An Antibody Fv on a Zinc/Iron-Chelating Domain Protein from Limnohabitans

The target is a zinc/iron-chelating domain-containing protein from unclassified Limnohabitans; the chain shown may be one domain of it. The binder is an antibody Fv, a heavy-chain and a light-chain variable domain. Structures and outcomes alike are computed by a prediction model, and no experiment has confirmed them. Residues are numbered sequentially along each chain as shown.

Target sequence: MLFDHCAECQSCCHVDAGFGTLEITLTKDEATVHKQLCIEDRCTHLGNQGCQLGDEKPLSCKLYPLSFDHQANQYYFDAACPLLPEYKRQLKNPNSEAAMHLKQMDHLLTQLIDTDKDFLKRNREVDLDFFELTPISTPTYLKNKS

Starting design: VH: EVQLQQSGPVLVKPGASVKISCKASGYTFTDYFMHWVRQSNGKSLEWIGRIFPRSNAISYKHNFKDKASLTVDKSSSTAYMELHSLTSEDSAVYYCARGAGHYWGQGTTLTVSS VL: QAVVTQESALTTSPGETVTLTCRSSTGAIGDSQYANWVQEKPDHLFTGLIAGNDKLIPGVPARFSGSLIGDKAALTITGAQTEDEAIYFCALAQKEQLVFGGGTKLTVL

This is the structural model for those sequences.
């Protein structure tokens, strides 16, 4: 499974020593439930079996390694993430795990254009500060949903 | 205590490839990024790249993208750097470092001589 | 790509306070750029001193401190000692890249 390595991988939950502190971007709704989440070395919610928040983890954590530029309607990927080749390969199949992930994220992010554009802006700024981003081609099955 | 032990000095001819090792101990190898740095002719430090051993996430300095290949062996807590298509300008001392220069290996001297 | 600039050389005396600086060509340090400080002593002995602008690495003497002064990062040695004679490198972290400065040779006389 494409994301079965999340518990072992843990890349989204670690920040390199000496590279600052990653603030996890929260939506308006998430901010009513979560305190400010910052990762200096290791996320405080990371357990032995992966993220202890489960399905309640922030949208920015669910989106990683993707990044979304809502102004350009363009998806990017963390160039350092080893999943990039397999993710791109799977996107050719609209029923793949990667395709389902991207569809899910696109649905949520599209709703935020109208309800929480500040999240989209703030998350983009954080991603630009912390990652080297490379564009990925948007699949045709996603483009038909404008 | 954090210790990084590198493989010994290497003498090769131009065009060769070499693989330098960095064995880590005293900490959880998969929890920290490993960086590679070289020092040419007694002064300047050049960052080559870094790898996160847990995920194999890798970043290179642009000019080392085709020169270096970073890998790890989690079972032996060892990071590797393979250097390709060597020239005399690649002669330097090569270091592994945990984090942004926080803990250093002893260095590996590479001499590329015709 | 940032160019990291440091003083070529500085001289101090035992007991004095000395400050080394680090400047980035692409903007202020502390705004998405983080300075790390490294000491090089003879025979290629490298020791990390400061992480992420201001965090003292465990085991490093308390006379070393990191700070931001204006747009620059600073390494301050309060009460310099003769064994502090070394070359000091600034390693600038930005995004997923690290860039080294040219190093400052500190002489303690």
């Amino acid at each position: 499974m494409l994301f079965d390595h999340c518990a072992e991988c843990q890349s989204c939950c670690h920040v390199d020593a000496g590279f600052g502190t990653l603030e996890i971007t929260l939506t308006k709704d998430e901010a009513t439930v979560h305190k400010q989440l910052c990762i200096e070395d290791r996320c405080t919610h990371l357990g032995n079996q992966g993220c202890q928040l489960g399905d309640e983890k922030p949208l920015s954590c669910k989106l990683y390694p993707l990044s979304f530029d809502h102004q350009a309607n363009q998806y990017y990927f963390d160039a350092a993430c080893p999943l990039l080749p397999e993710y791109k390969r799977q996107l050719k199949n609209p029923n793949s795990e990667a395709a389902m992930h991207l569809k899910q994220m696109d649905h949520l992010l599209t709703q935020l254009i109208d309800t929480d554009k500040d999240f989209l802006k703030r998350n983009r700024e954080v991603d630009l500060d912390f990652f080297e981003l490379t564009p990925i081609s948007t699949p045709t099955y996603l483009k038909n949903k404008s | 205590e954090v210790q990084l032990q590198q493989s010994g000095p290497v003498l090769v001819k131009p065009g060769a490839s070499v693989k330098i090792s960095c064995k880590a101990s005293g900490y959880t190898f998969t929890d920290y990024f490993m960086h590679w740095v070289r020092q040419s002719n007694g002064k300047s430090l050049e960052w080559i790249g870094r790898i996160f051993p847990r995920s194999n996430a890798i970043s290179y300095k642009h000019n080392f993208k085709d020169k270096a290949s970073l890998t790890v062996d989690k079972s032996s807590s060892t990071a590797y750097m393979e250097l390709h298509s060597l020239t005399s300008e690649d002669s330097a001392v090569y270091y592994c470092a945990r984090g942004a220069g926080h803990y250093w290996g002893q260095g590996t001297t590479l001499t590329v001589s015709s | 790509q940032a160019v990291v600039t440091q003083e070529s050389a500085l001289t101090t005396s035992p007991g004095e306070t000395v400050t080394l600086t680090c400047r980035s060509s692409t903007g202020a340090i502390g705004d998405s750029q983080y300075a790390n400080w490294v000491q090089e002593k003879p025979d290629h002995l490298f020791t990390g001193l400061i992480a992420g602008n201001d965090k003292l690495i465990p085991g490093v003497p308390a006379r070393f401190s990191g700070s931001l002064i204006g747009d620059k990062a600073a390494l301050t040695i309060t009460g310099a000692q003769t064994e502090d004679e070394a070359i000091y490198f600034c390693a600038l972290a930005q995004k997923e890249q690290l860039v080294f400065g040219g190093g400052t040779k500190l002489t303690v006389l």

In the starting model, the heavy chain covers the target's E8 to F19 stretch. Heavy-chain R50 forms a salt bridge with target D16, H35 hydrogen-bonds to D16 and rests on F19, and F52 lies against S11 and H14. R54 reaches E8, C9 and Q10, while A100 pairs backbone to backbone with A17. The light chain closes over F19 from the other side with Y34, A93 and L98, and its third loop reaches F131 and E132 through E96 and Q97. Light-chain K55 forms a salt bridge with target E40. The site therefore mixes an exposed aromatic ring, F19, with several acidic residues.

Step 1. The replacements are light-chain Y34R + E96M, made on the starting design. The pair is predicted to be harmful, and the starting design remains the incumbent. R34 still lies against target F19 and G20, as Y34 did. E96 sits near D78, a like charge, but also touches F131 and hydrogen-bonds to the backbone of E132; M96 keeps only greasy contact, with F130 and F131. Nearby, light-chain Q97 lets go of E132. A likely reason is that methionine cannot replace the lost polar contacts, though the two replacements are not separated.

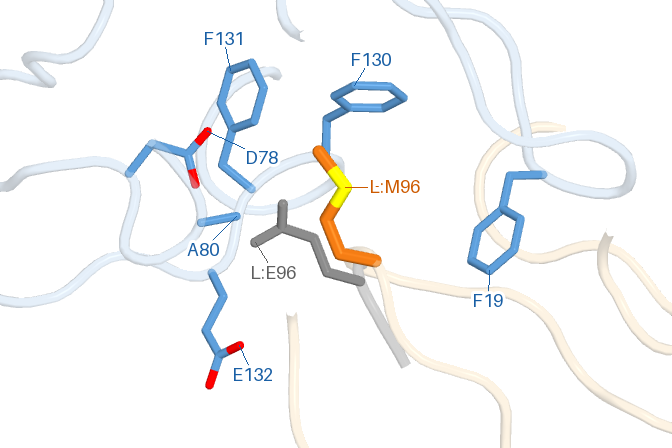
Light-chain E96M, with the old side chain in gray, the new one in orange and target residues F19, D78, A80, F130, F131 and E132 in blue. Throughout, dashed lines are the polar contacts of just the one model drawn; a bond that most other predictions lack is treated as absent in the text.

Step 2. Heavy-chain F33Y + N56G and light-chain E96K are tried together on the same incumbent. The result is a poorer predicted binder, and nothing is carried forward. Y33 keeps the contact F33 had with target D16, and G56 gives up a marginal touch on A80 and P82. K96 reverses the charge of E96 and lies against A80 and F131, but the hydrogen bond to E132 goes, as does that of light-chain Q97. A positive charge near D78 might be expected to help, so charge alone does not explain this result.

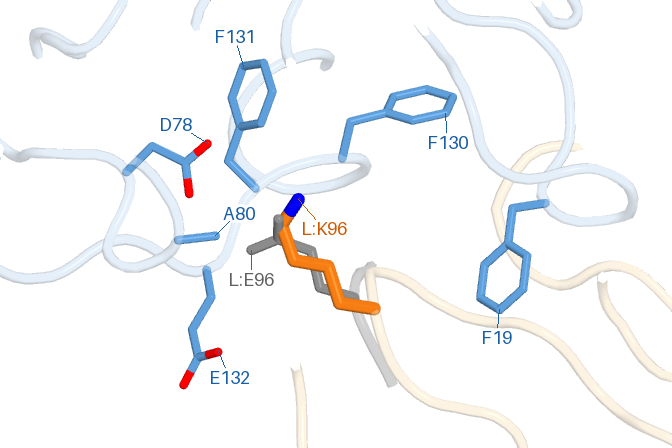
Light-chain E96K beside target residues F19, D78, A80, F130, F131 and E132.

Step 3. Here heavy-chain F33Y returns, now joined by light-chain Y34H. Together they are predicted to be beneficial, and both enter the incumbent. The listed contacts hardly change: Y33 still lies against target D16, and H34 covers F19 and G20 just as Y34 did. Both new side chains are aromatic and polar, which may suit a site where a phenylalanine sits close to acidic groups. The contacts themselves do not show where the gain arises, or which replacement supplies it.

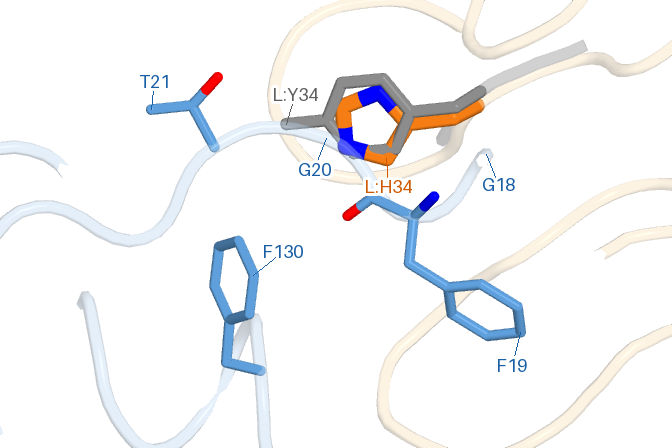
Light-chain Y34H beside target residues G18, F19, G20, T21 and F130.

Step 4. Heavy-chain F52W + light-chain Q97N is the next pair. The predicted effect is neutral, so the incumbent stands. W52 keeps the contacts of F52 with target S11 and H14, and adds contact with C9 and a hydrogen bond to its backbone. N97 retains the hydrogen bond to E132 but loses the packing that the longer Q97 had there. Heavy-chain I58 also loses its backbone pairing with A80. Gains on one side may be offset by losses on the other.

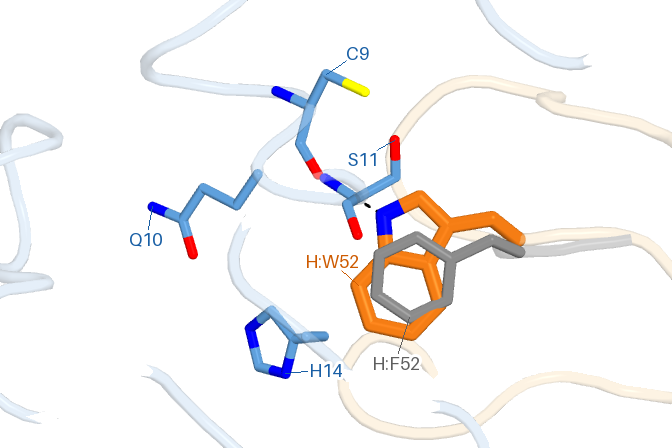
Heavy-chain F52W beside target residues C9, Q10, S11 and H14.

Step 5. Position 52 changes again, in heavy-chain F52H + light-chain A93V. This combination is a poorer predicted binder and is set aside. F52 had rested on target S11 and H14; H52 merely grazes H14. V93 holds the contact with F19 that A93 had, and light-chain K95 even gains contacts with L128 and E132. The smaller ring's weaker cover of S11 and H14 is a plausible cause, although A93V is not tested alone.

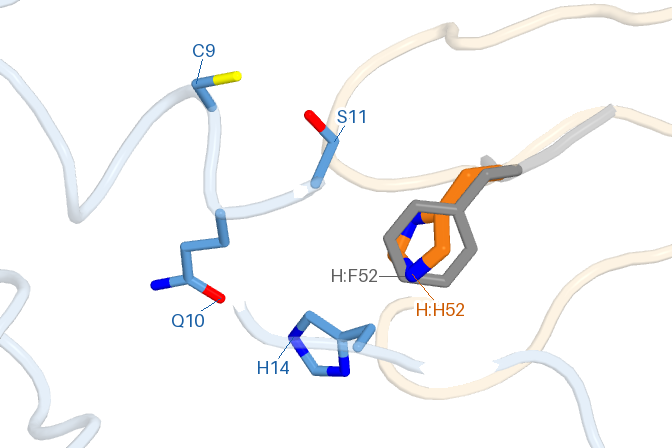
Heavy-chain F52H beside target residues C9, Q10, S11 and H14.

Step 6. Heavy-chain N56G is combined with light-chain H34Y, which restores the starting residue at that position. The change is predicted to be deleterious, leaving the incumbent as it was. G56 loses a slight touch on target P82, and Y34 covers F19 and G20 exactly as H34 did. The contacts do not explain the drop. It is consistent with histidine being preferred at position 34, but N56G could share the blame.

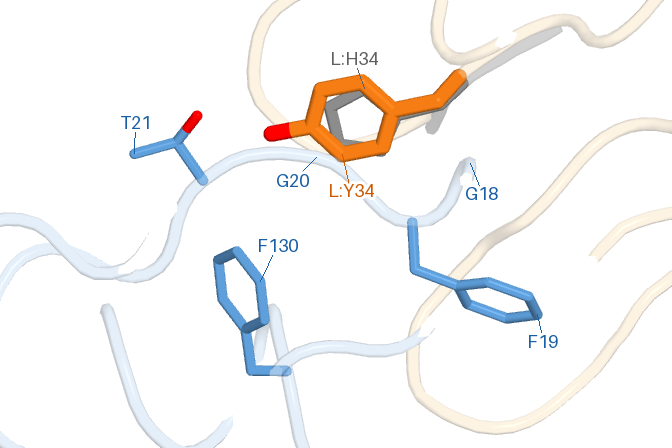
Light-chain H34Y beside target residues G18, F19, G20, T21 and F130.

Step 7. Heavy-chain F52W comes back, this time with light-chain E96N. The pair is predicted to be helpful, and both replacements join the incumbent. W52 again hydrogen-bonds to the backbone of target C9 while resting on S11 and H14. E96 had like charges close by in D78 and E132; N96 is neutral and only skims F19, A80 and E132. Easing that repulsion may contribute, but it cannot be sufficient, since E96M and E96K also removed the negative charge in combinations that fared worse. The gain comes despite the loss of hydrogen bonds by heavy-chain I58 and light-chain Q97.

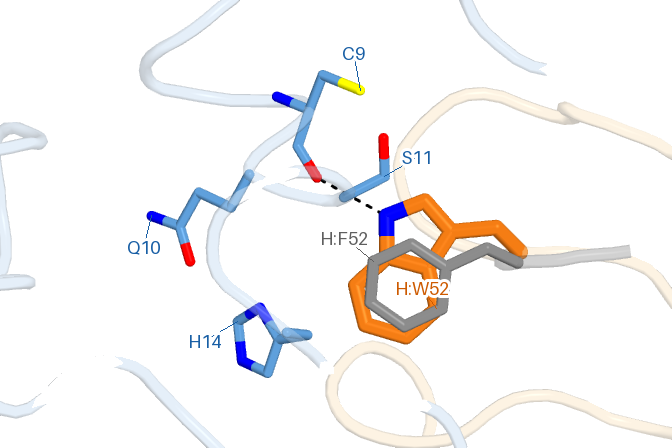
Heavy-chain F52W beside target residues C9, Q10, S11 and H14.

Step 8. The replacements are heavy-chain R54P + light-chain N96L. The outcome is a poorer predicted binder, and the incumbent is retained. R54 extends over target E8, C9 and Q10, whereas P54 reaches only C9. L96 touches F19 and F130 lightly, and light-chain K95 gives up its contacts with F130 and F131. Proline is short and uncharged, so losing arginine's reach toward acidic E8 is a reasonable explanation, with N96L a possible contributor.

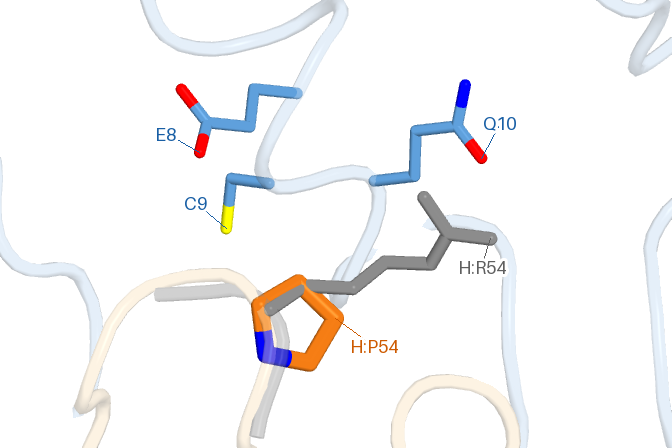
Heavy-chain R54P beside target residues E8, C9 and Q10.

Step 9. Two heavy-chain residues are trimmed, in D31S + A100G. The pair is predicted to be harmless, and the incumbent does not change. S31 grazes target H14 much as D31 did. G100 loses the small contact of A100 with F19 but keeps the backbone-to-backbone hydrogen bond with A17. That preserved pairing may be why so little changes.

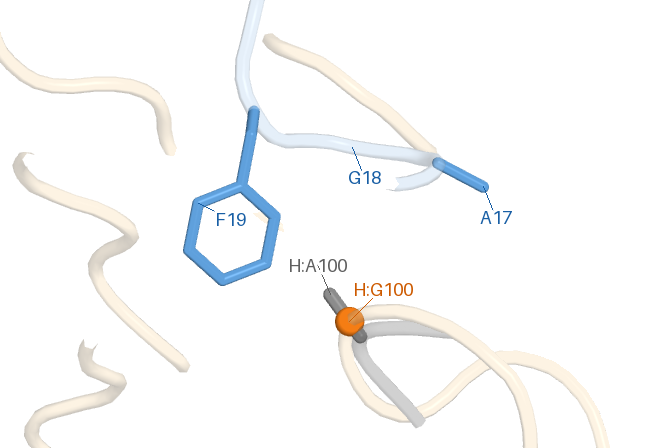
Heavy-chain A100G beside target residues A17, G18 and F19.

Step 10. Three heavy-chain replacements arrive at once: P53T + S55A + H102I. The trio is a better predicted binder, and all three are carried forward. Position 53 makes no lasting contact before or after. A55 keeps the contact of S55 with target C9, while I102 touches A17 more lightly than H102 did. Light-chain N96 now hydrogen-bonds to E132, though heavy-chain R54 loses touch with E8. The contacts at the replaced positions do not account for the gain, and its source among the three is unknown.

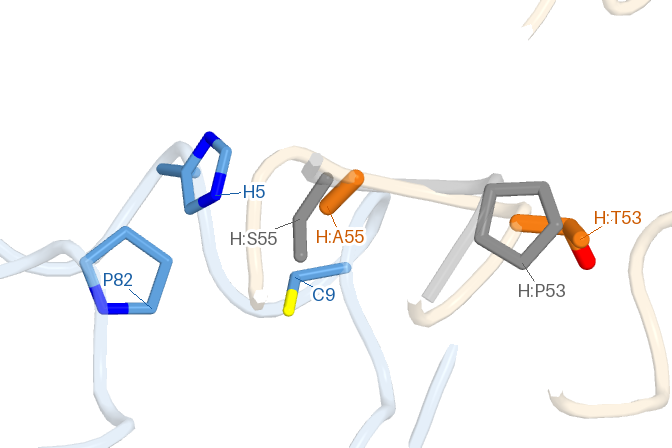
Heavy-chain S55A and P53T beside target residues H5, C9 and P82.

Step 11. Heavy-chain N56G + A57L is applied to the new incumbent. The predicted effect is neutral, and neither replacement is kept. G56 gives up its faint touch on target P82, while L57 rests on P82 as A57 did. Heavy-chain R54 regains E8, but heavy-chain K74 loses a salt bridge with that same residue. These opposing shifts around E8 may cancel.

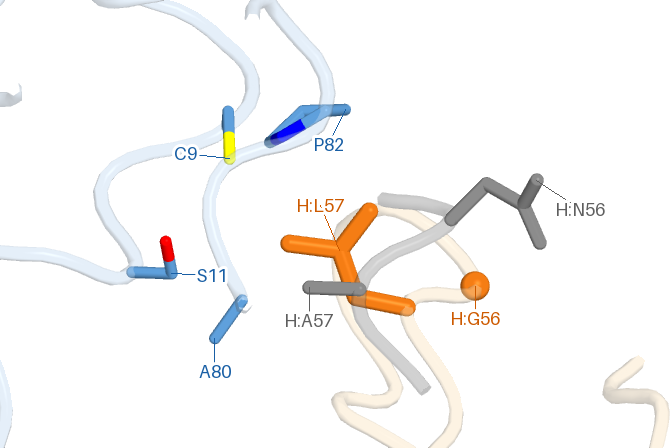
Heavy-chain A57L and N56G beside target residues C9, S11, A80 and P82.

Step 12. Heavy-chain R54H is joined by light-chain K95F + Q97H. The three are predicted to be neutral overall, so the incumbent stays in place. H54 keeps R54's contacts with target C9 and Q10 and its hydrogen bond to the backbone of E8. F95 spreads over D129, F130, F131 and E132, a wider area than K95 covered. H97, like Q97, only brushes F19. The added aromatic contact may be offset by the loss of N96's hydrogen bond to E132 and of K74's salt bridge.

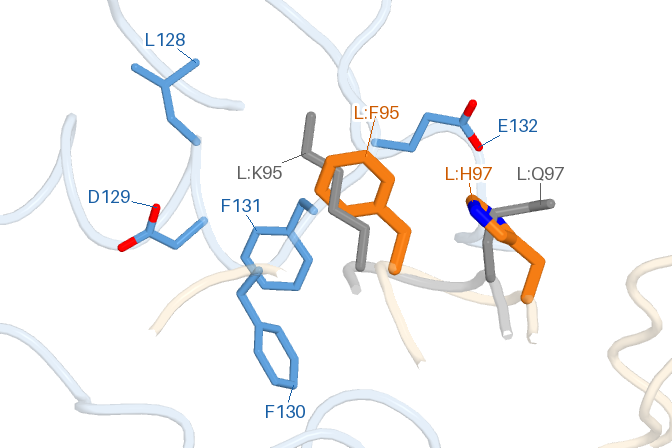
Light-chain K95F and Q97H beside target residues L128, D129, F130, F131 and E132.

Step 13. Heavy-chain G99T + I102Y and light-chain K95G form the next set. It is predicted to be harmful, and the incumbent is unchanged. T99 and Y102 both gain contact with target A17, yet heavy-chain A100 loses its backbone pairing with that residue. G95 pairs with the backbone of D129 but drops K95's contacts with F130 and F131. Larger side chains near A17 may disturb the pairing there, though the loss of the lysine side chain could matter too.

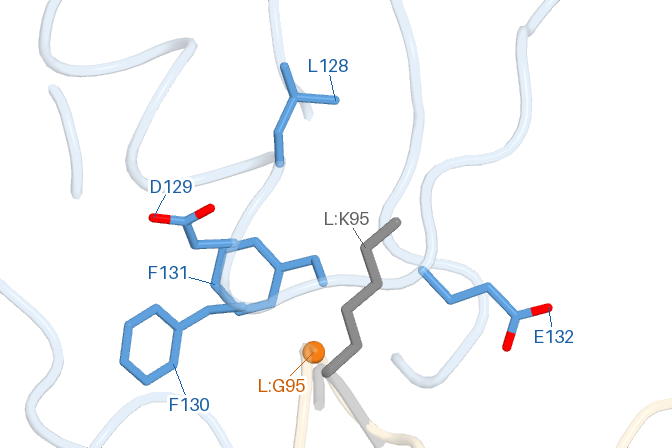
Light-chain K95G beside target residues L128, D129, F130, F131 and E132.

Step 14. Heavy-chain N56G + A57L is repeated, now with light-chain Q97N. The set is predicted to be beneficial, and all three replacements enter the incumbent. G56 and L57 behave as in step 11, with L57 on target P82. Q97 had only grazed F19, whereas N97 hydrogen-bonds to E132. Step 11 tested the other two replacements on the same incumbent without benefit, so Q97N makes the difference in this setting, probably through that polar contact.

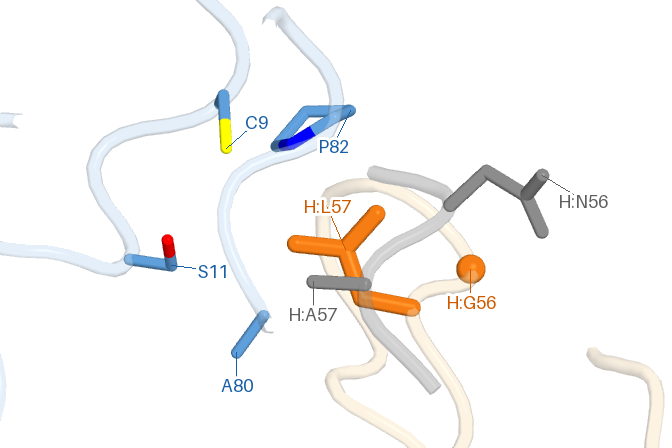
Heavy-chain A57L and N56G beside target residues C9, S11, A80 and P82.

Step 15. The replacements are heavy-chain H35G + A100I. The pair is predicted to be severely deleterious, and the incumbent is kept. H35 had hydrogen-bonded to target D16 and rested on F19; G35 touches nothing. I100 still meets F19 but loses the backbone pairing with A17. Glycine has no side chain to replace histidine's contacts, which probably accounts for part of this large loss.

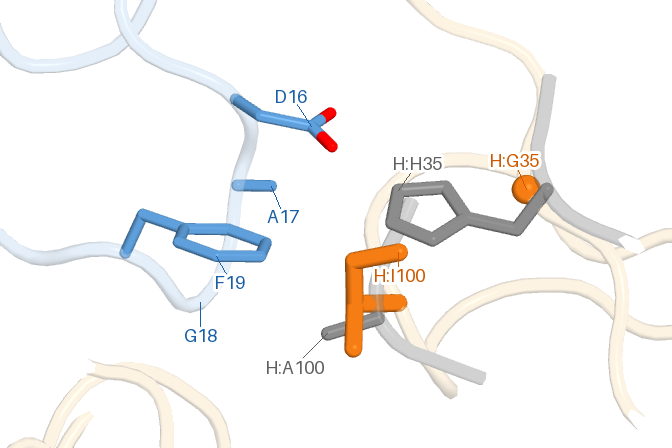
Heavy-chain A100I and H35G beside target residues D16, A17, G18 and F19.

The best design is therefore the incumbent from step 14. It carries heavy-chain F33Y, F52W, P53T, S55A, N56G, A57L and H102I, with light-chain Y34H, E96N and Q97N. It is predicted to be a far better binder than the starting design, with a confidently modelled interface.

Final design: VH: EVQLQQSGPVLVKPGASVKISCKASGYTFTDYYMHWVRQSNGKSLEWIGRIWTRAGLISYKHNFKDKASLTVDKSSSTAYMELHSLTSEDSAVYYCARGAGIYWGQGTTLTVSS VL: QAVVTQESALTTSPGETVTLTCRSSTGAIGDSQHANWVQEKPDHLFTGLIAGNDKLIPGVPARFSGSLIGDKAALTITGAQTEDEAIYFCALAQKNNLVFGGGTKLTVL

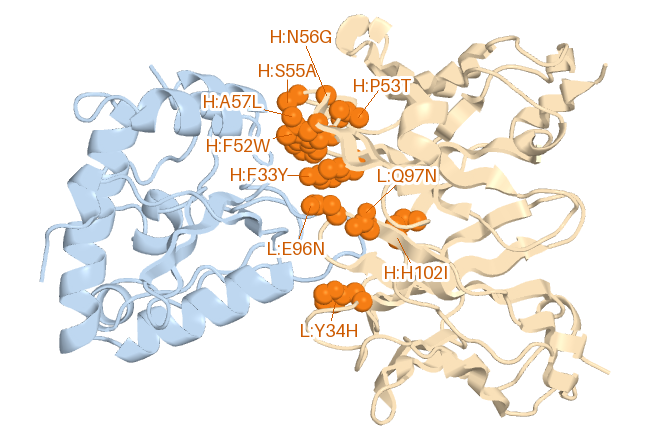
The whole final complex, with the target in pale blue, the binder in pale orange and the side chains that differ from the start as orange spheres.

What the predictions favor at this target is a polar, partly aromatic surface around F19, with basic groups facing the acidic residues. On the heavy chain, H35 and R50 engage target D16, and removing H35 belongs to the worst step. Position 52 favors a large aromatic: tryptophan appears in a neutral and a helpful pair, histidine in a harmful one. Position 54 needs reach toward E8 and Q10, which arginine and histidine supply and proline does not. Position 100 should stay small: glycine is tolerated with the A17 backbone pairing intact, while that pairing is lost in both steps 13 and 15.

On the light chain, histidine at 34 looks preferable to tyrosine over F19, though its partners leave some doubt. Near E132, asparagine at 96 and 97 suits the final design, while methionine, lysine and leucine at 96 all fall in poorer combinations. Position 95 accepts lysine or phenylalanine, but glycine is doubtful. K55 keeps its salt bridge with E40 throughout and is untested. The main things to avoid are short side chains where reach is needed, bulk beside A17, and the loss of polar contacts to D16 and E132.